# Designing a nanobody against a Rieske protein

How does a binder grip loops that mix greasy rings with polar groups? This site on an alphaproteobacterial Rieske (2Fe-2S) protein presents proline, tryptophan and histidine rings, which invite packing, beside glutamines and backbone atoms that need hydrogen-bond partners. Nothing here is measured: structures and outcomes alike are computed predictions.

Target: MKELFVAAENEIADGGRKVVATGGVEIGVFRSDGNYYAWRNECPHQGGPVCQGVMTRKVEERLDGERKSSGIHYAADGHRNIVCPWHGYEFDMKTGRHVGHAATRLRGYQVKVRDGAVYVVLPA

Starting nanobody: EVQLVESGGGLVQTGDSLRLSCAASGSSFSKNIFAWFRQAPGKQRELVARVDEKGSTYYADFAKVRFTISRDTAKQTVYLQMSSLRPEDTAVYYCAVKANRRSYWGQGTQVTVSS

Predicted starting complex, target first:
């Protein structure tokens, strides 16, 4: 196991990201609500630079007590999606899963935070 | 393999308009998807706008009103028309293309907007 230094914690704002390169791959590290998520910068559809795409707030449909829609609103926890630039494939930033087809996923990496610095864990 | 060359950047004032051009070579232009990205100092490269092979467009929120992406197949050129420019639009602007399941990038052109 190998650790790649990404940034100091204060270099990645909440709702922000940083893309780092190693060994011919790029990895995007995203911060949301104090947590970090790392995804390969390669859309599973056709290899697009998904980590360079827009981040949107996750949209939820609120149901009333009769299970009818009461409208659409943003998720309360700041939950976001990542939108691939090429064909607009949208992935849950926390799980890496495509919002419309959960079997389609980004390749993920473990993130470690140590002594105020953020690292991505890479296979040897 | 596709080569992309951006041009049209420069120093302008707040409120000005500017048109960026991206000349493409080395692949079938009409079948490719093109985009503009930008990278401001100290920030990560971000999508500005994308135009697909059918001419359908997509814009980042900050660009929806002020920027227009277009393509001209006869000239093999993609444009980014920028209007009402602001200091926060200062960045290196990159043209990018998806061709044959690969992404190619230009060298970038600097846009600087003074207040």
């Amino acid at each position: 196991m190998k650790e790649l230094f990404v940034a100091a914690e204060n270099e990645i704002a909440d709702g922000g990201r940083k893309v780092v390169a190693t060994g011919g791959v790029e990895i995007g590290v995203f911060r949301s609500d104090g947590n970090y998520y790392a995804w390969r910068n390669e859309c599973p559809h056709q290899g697009g630079p998904v980590c360079q795409g827009v981040m949107t707030r996750k949209v939820e449909e609120r149901l009333d007590g009769e299970r009818k829609s009461s409208g659409i609103h943003y998720a309360a926890d700041g939950h976001r999606n990542i939108v691939c630039p090429w064909h607009g494939y949208e992935f849950d930033m926390k799980t890496g899963r495509h919002v419309g087809h959960a079997a389609t996923r980004l390749r993920g990496y473990q993130v470690k935070v140590r002594d105020g610095a953020v690292y991505v864990v890479l296979p040897a | 393999e596709v080569q992309l060359v951006e041009s049209g950047g420069g120093l302008v004032q707040t409120g000005d308009s500017l048109r960026l051009s991206c000349a493409a070579s080395g692949s079938s232009f009409s079948k490719n998807i093109f985009a503009w990205f930008r990278q401001a100092p100290g920030k990560q490269r971000e999508l500005v706008a994308r135009v697909d092979e059918k001419g359908s467009t997509y814009y980042a929120d900050f660009a929806k009103v002020r920027f227009t992406i277009s393509r001209d197949t006869a000239k093999q050129t993609v444009y980014l028309q920028m209007s009402s420019l602001r200091p926060e639009d200062t960045a290196v602007y990159y043209c990018a293309v998806k061709a044959n399941r690969r992404s190619y990038w230009g060298q970038g052109t600097q846009v600087t907007v003074s207040s």

Numbering is sequential along each chain, not by antibody convention. Every edit is to the nanobody, and each design is compared with the incumbent, the best so far.

## 1. p.Lys98Arg

Lys98 in CDR3 hydrogen-bonds to the target's Gln46 and lies against Gln46, Trp86 and His87. Is p.Lys98Arg predicted to help, hurt or be neutral?

Result: It hurts badly. No reliable binding arrangement emerges. Arginine keeps the charge, but its broader tip may not fit.

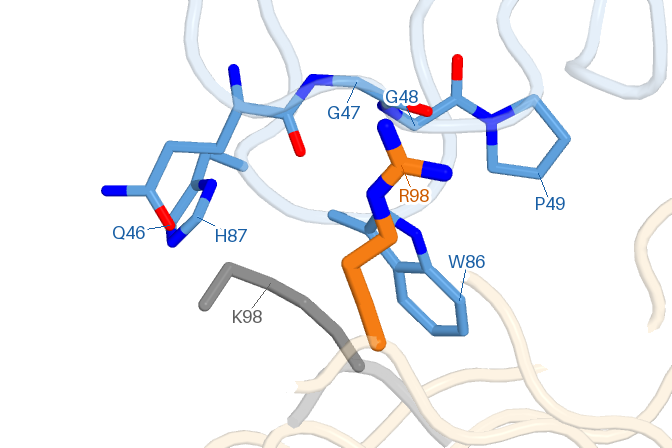
p.Lys98Arg overlaid on the earlier pose near Gln46, Trp86 and His87, with the old side chain gray, the new orange and target residues blue. Only one of the repeated predictions is pictured each time, with dashes for its possible hydrogen bonds; the discussion ignores those that don't recur across predictions.

## 2. p.Asn100Gly and p.Ser103Thr

In CDR3, Asn100 has no lasting target contact, while Ser103 touches and hydrogen-bonds to the target's Trp86. Would adopting both edits improve predicted binding?

Result: Yes, and this becomes the incumbent. Thr103 keeps both interactions and Gly100 grazes the target's Gln46, though the binder's Ala96 loosens from Trp86. An added methyl or a freer backbone could help; neither is tested alone.

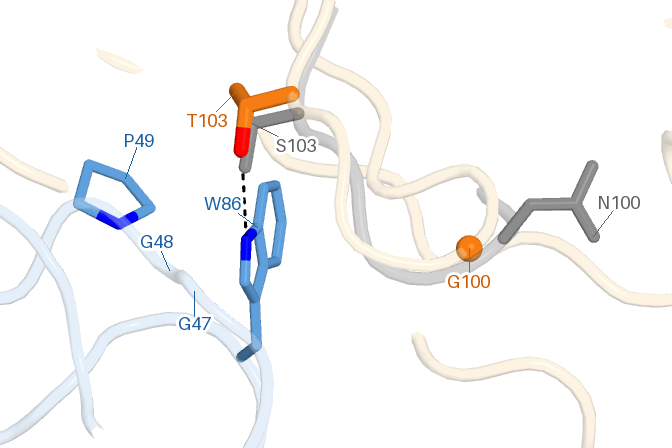
p.Ser103Thr and p.Asn100Gly near the target's Gly47, Pro49 and Trp86.

## 3. p.Tyr59Trp

Tyr59 in CDR2 makes no persistent target contact. Is p.Tyr59Trp deleterious to predicted binding?

Result: No, it is about neutral and is set aside. Tryptophan also misses the target, probably explaining the indifference.

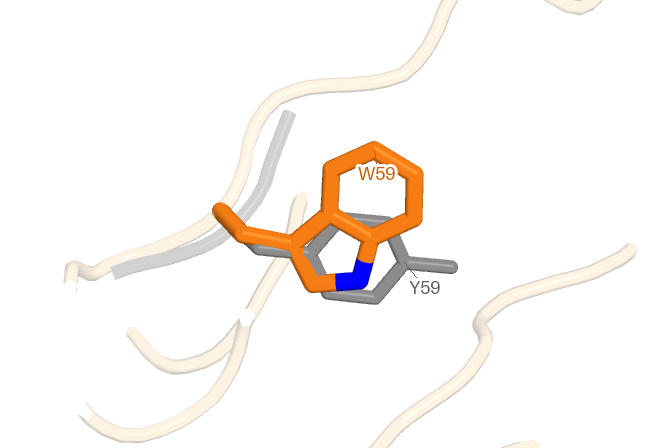
p.Tyr59Trp, with no target residue close enough to draw.

## 4. p.Tyr59Trp and p.Ala99Gln

Like Tyr59, Ala99 in CDR3 has no regular target partner. How is this pair expected to compare with the incumbent?

Result: It probably outperforms it, and both edits carry forward. Neither new residue engages the target, but the binder's Arg101 gains a salt bridge to the target's Glu42. Since Trp59 alone is neutral, Gln99 is the likelier cause, perhaps by repositioning CDR3.

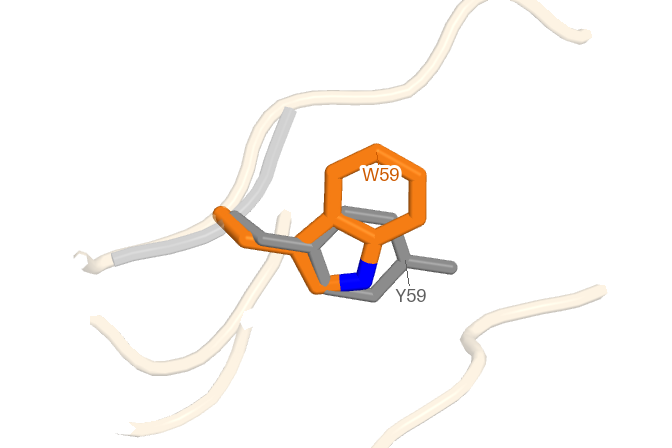
p.Tyr59Trp in this design, with no target residue near enough to show.

## 5. p.Gly100Ser and p.Arg101Phe

Gly100 brushes the target's Gln46. Arg101 pairs with Glu42, hydrogen-bonds to the His45 backbone and rests on Gln46. Does predicted binding go up, down or stay flat?

Result: Down sharply. Ser100 has no steady contact, and Phe101 merely leans on Glu42. The binder shifts: its Lys98 gains contacts with target residues 47–49, while Ile33 leaves His87 and Gln44 leaves Lys18 and Val19. Losing arginine's polar bonds is a plausible cause, though serine may contribute.

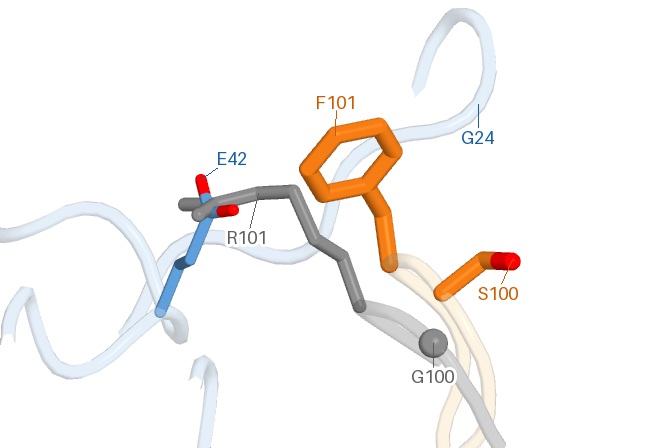
p.Arg101Phe and p.Gly100Ser near the target's Gly24 and Glu42, with the old binder overlaid on the new pose.

## 6. p.Val97Ser and p.Arg101Gln

Val97 in CDR3 skims the target's Trp86; Arg101 holds Glu42, His45 and Gln46. Would this variant be expected to bind more weakly or more strongly?

Result: Much more weakly, most likely. Ser97 still skims Trp86, but Gln101 retains only the Gln46 packing. Polarity without charge and reach seems insufficient, although Ser97 could also unsettle the fold.

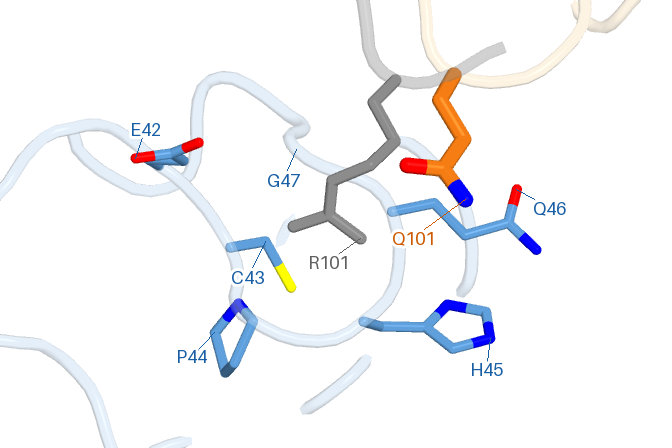
p.Arg101Gln beside the target's Glu42, His45 and Gln46.

## 7. p.Ile33Leu

Ile33 in CDR1 sits against the target's Trp86 and His87. Does p.Ile33Leu help, hurt or leave predicted binding unchanged?

Result: Roughly unchanged, so Ile33 stays. Leucine reaches both rings, and the binder's Ala96 regains its Trp86 packing. An equally large hydrocarbon apparently serves.

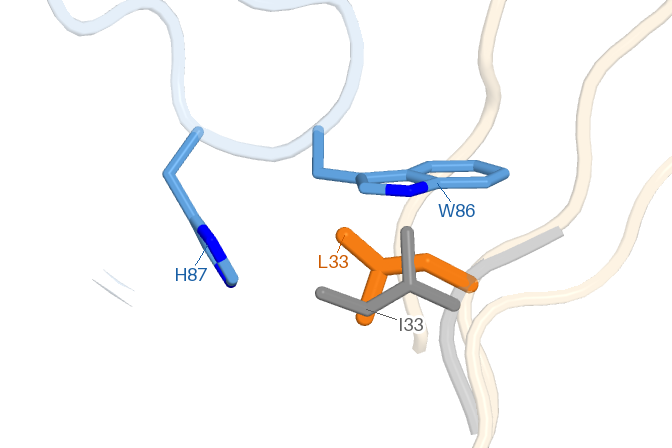
p.Ile33Leu beside the target's Trp86 and His87.

## 8. p.Phe34Asn and p.Ala35Asp

In CDR1, Phe34 lightly touches the target's Trp86 and Ala35 nestles against it. Would replacing the incumbent with this variant improve predicted binding?

Result: No, it is a major setback, with no dependable docking. Aspartate may bury a charge against the ring, or losing phenylalanine may weaken the nanobody's core.

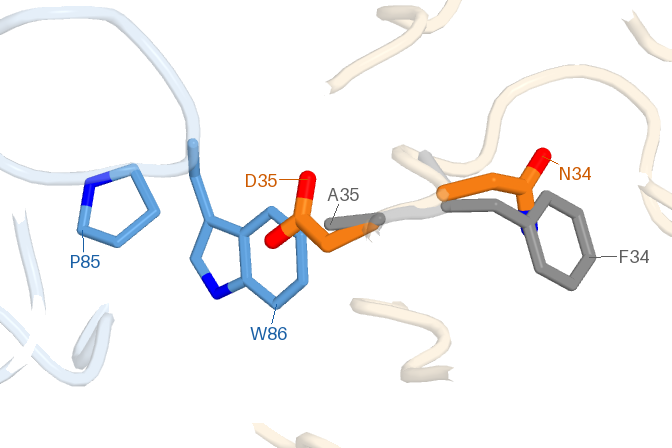
p.Ala35Asp and p.Phe34Asn overlaid on the earlier pose near the target's Pro85 and Trp86.

## 9. p.Ala96Asn

Ala96, at the base of CDR3, just reaches the target's Trp86. Is p.Ala96Asn predicted to be deleterious?

Result: Yes, severely. The binder finds no convincing placement, perhaps because there is little room beyond a methyl group.

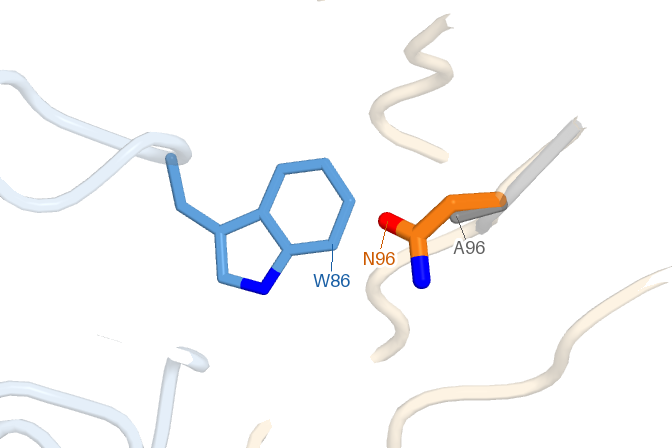
p.Ala96Asn overlaid on the earlier pose beside the target's Trp86.

## 10. p.Ala96Leu and p.Lys98Gln

Ala96 borders the target's Trp86, while Lys98 bonds to Gln46 and touches Trp86 and His87. How should this pair compare with the incumbent in modelled binding?

Result: It probably underperforms by far, yielding no trustworthy complex. Crowding at 96, a shorter neutral residue at 98, or both could be responsible.

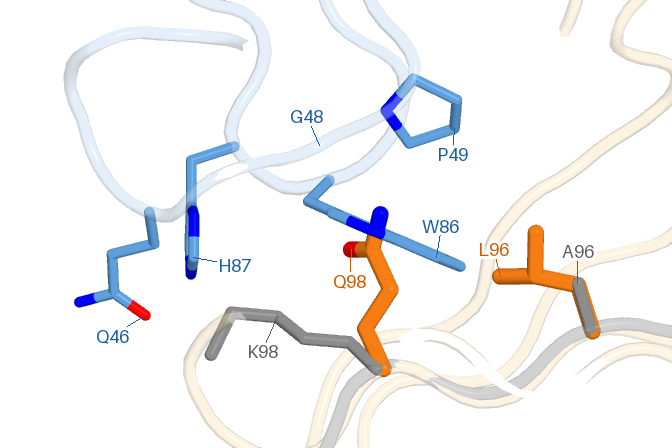
p.Lys98Gln and p.Ala96Leu overlaid on the earlier pose near the target's Gln46, Trp86 and His87.

## 11. p.Thr103Pro

Thr103 packs against the target's Trp86 and hydrogen-bonds to it. Up, down or flat: where does p.Thr103Pro take predicted binding?

Result: Far down. Proline only grazes the target's Gly47, Pro49 and Trp86, and the binder's Arg50 loses its Trp86 packing. The missing hydroxyl and a constrained backbone may both matter.

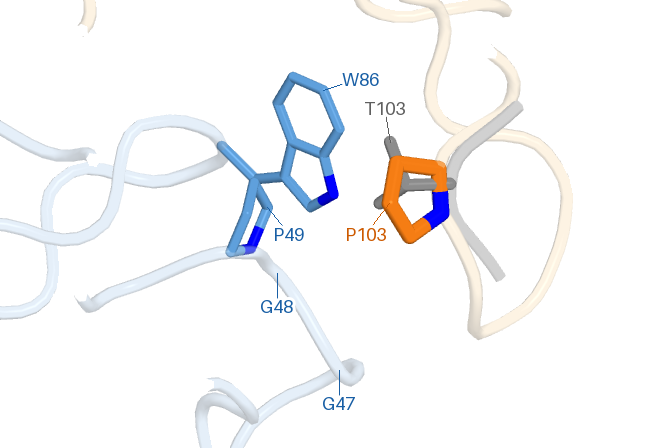
p.Thr103Pro near the target's Gly47, Pro49 and Trp86.

## 12. p.Ile33Val

Ile33 spans the target's Trp86 and His87. Would p.Ile33Val weaken or strengthen predicted binding?

Result: Weaken it greatly, most likely. Valine keeps Trp86 but, one carbon smaller, appears too short for His87.

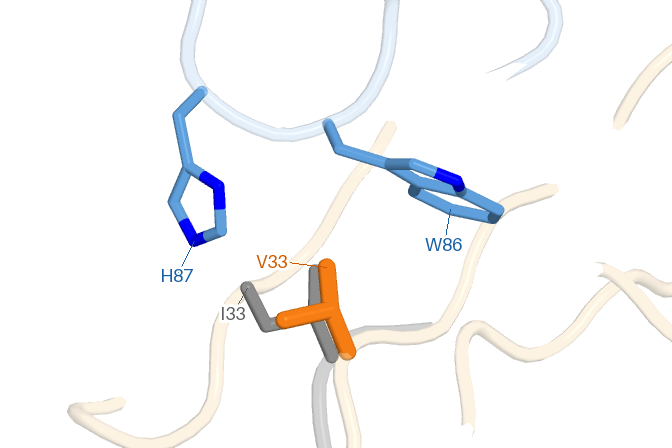
p.Ile33Val beside the target's Trp86 and His87.

## 13. p.Arg50Thr

Arg50 in CDR2 hydrogen-bonds to the backbone of the target's Pro85 and Trp86 and lies along Trp86. Is p.Arg50Thr expected to be helpful, harmful or neutral?

Result: Very harmful. No credible bound position is found; threonine presumably cannot reach those backbone atoms.

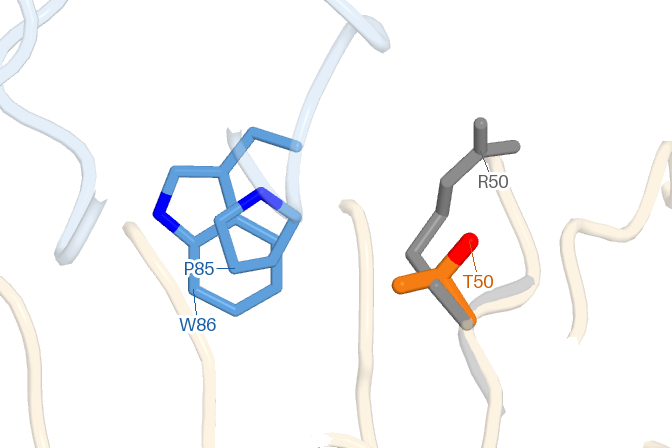
p.Arg50Thr overlaid on the earlier pose near the target's Pro85 and Trp86.

## 14. p.Tyr58Leu

Tyr58 in CDR2 rests on the target's Val54 and Val83. Would switching to p.Tyr58Leu improve predicted binding?

Result: Yes, making this the incumbent. Leu58 meets the target's Pro85 instead, and the binder's Leu47 gains contact with Gly53. The smaller side chain may allow a closer fit.

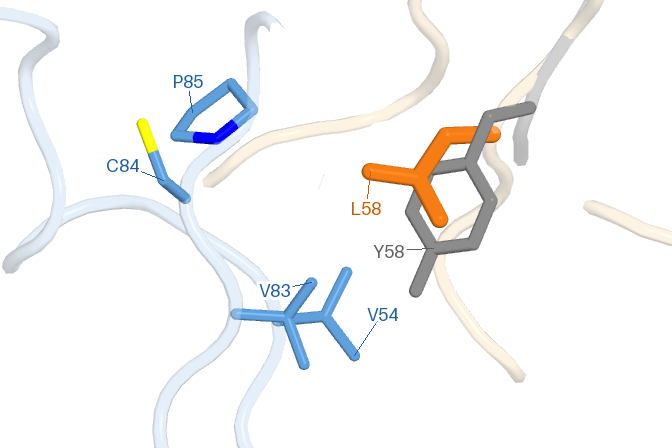
p.Tyr58Leu near the target's Val54, Val83 and Pro85.

## 15. p.Ile33Thr

Ile33 still contacts the target's Trp86 and His87. Is p.Ile33Thr deleterious to modelled binding?

Result: Yes, plainly. Threonine touches only Trp86, and the binder's Arg101 loses its bridge to Glu42. Like valine, it seems too short; the contacts do not explain its milder penalty.

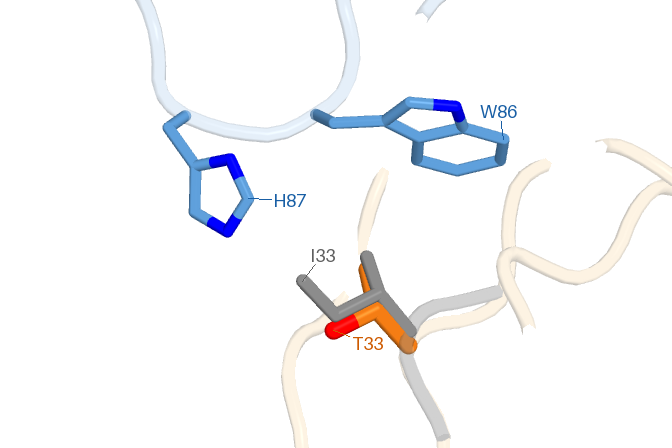
p.Ile33Thr beside the target's Trp86 and His87.

## 16. p.Ala96Trp

Ala96 makes glancing contact with the target's Trp86. How is p.Ala96Trp expected to fare against the incumbent?

Result: It probably falls far short. The complex cannot be placed with confidence, again suggesting too little space at 96.

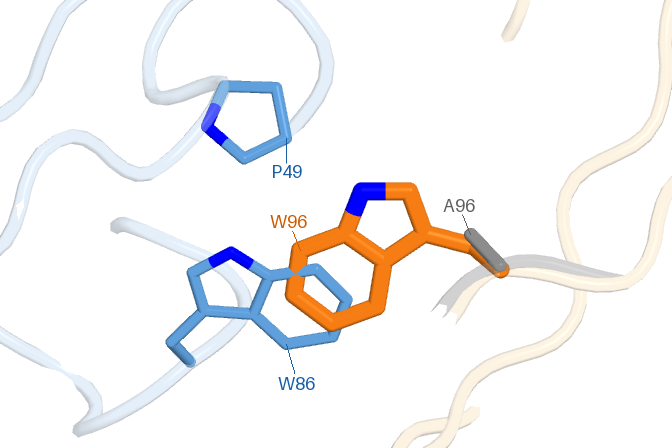
p.Ala96Trp overlaid on the earlier pose near the target's Pro49 and Trp86.

## 17. p.Phe34Tyr and p.Lys98Ile

Phe34 brushes the target's Trp86; Lys98 engages Gln46, Trp86 and His87. Is predicted binding up, down or flat with both edits?

Result: Down steeply. Tyr34 loses contact and Ile98 keeps only Trp86. The binder's Ile33 and Ala35 leave that ring and Phe37 moves onto it from Gln52, while Gln44 packs against Val19 and Arg45 bonds to Gln52. Losing lysine's reach and amine may explain this, though Tyr34 could share the blame.

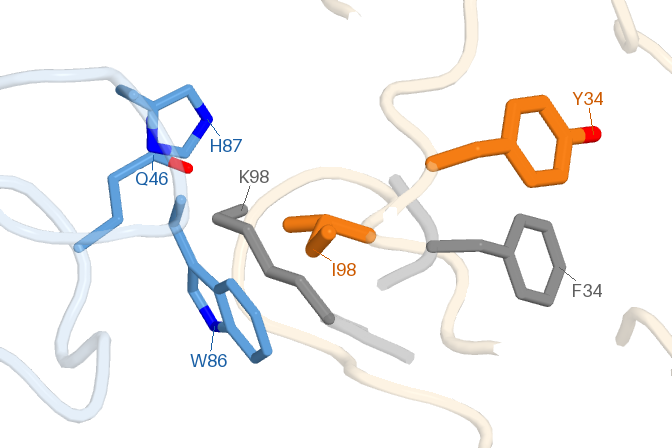
p.Lys98Ile and p.Phe34Tyr near the target's Gln46, Trp86 and His87.

## What does this target want?

Design 14 is the overall best, carrying p.Tyr58Leu, p.Tyr59Trp, p.Ala99Gln, p.Asn100Gly and p.Ser103Thr. Its predicted binding is far better than the start's, with moderate confidence in the interface.

Final nanobody: EVQLVESGGGLVQTGDSLRLSCAASGSSFSKNIFAWFRQAPGKQRELVARVDEKGSTLWADFAKVRFTISRDTAKQTVYLQMSSLRPEDTAVYYCAVKQGRRTYWGQGTQVTVSS

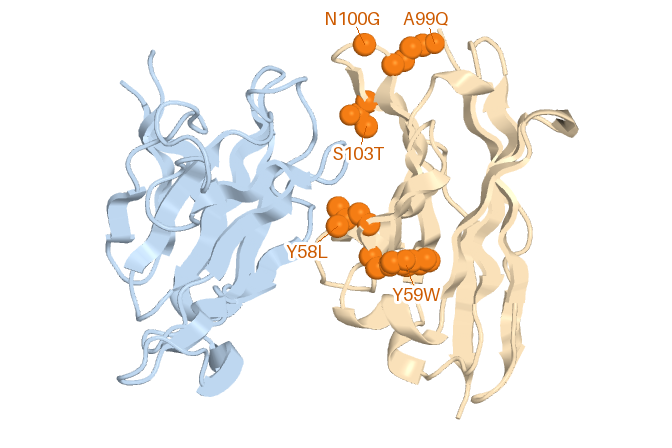
The final complex, with the target pale blue, the binder pale orange and side chains differing from the start as orange spheres.

The predictions favor a close fit around the target's Trp86: isoleucine or leucine at binder position 33 to reach His87 too, small alanines at 35 and 96, and a hydrogen-bonding threonine or serine at 103. Long, positive side chains supply the polar links: Arg50 to the target's Pro85 and Trp86 backbone, Lys98 to Gln46, and Arg101 to Glu42 and His45. Leucine at 58 suits the target's Pro85. The unedited framework residues Phe37, Gln44 and Leu47 extend the interface to the target's Lys18, Val19 and Gln52.

The predictions argue against shortening residue 33, enlarging 96, putting proline at 103 or replacing those positive residues, even with arginine at 98. Evidence for positions 35 and 101 comes only from paired edits and is less certain.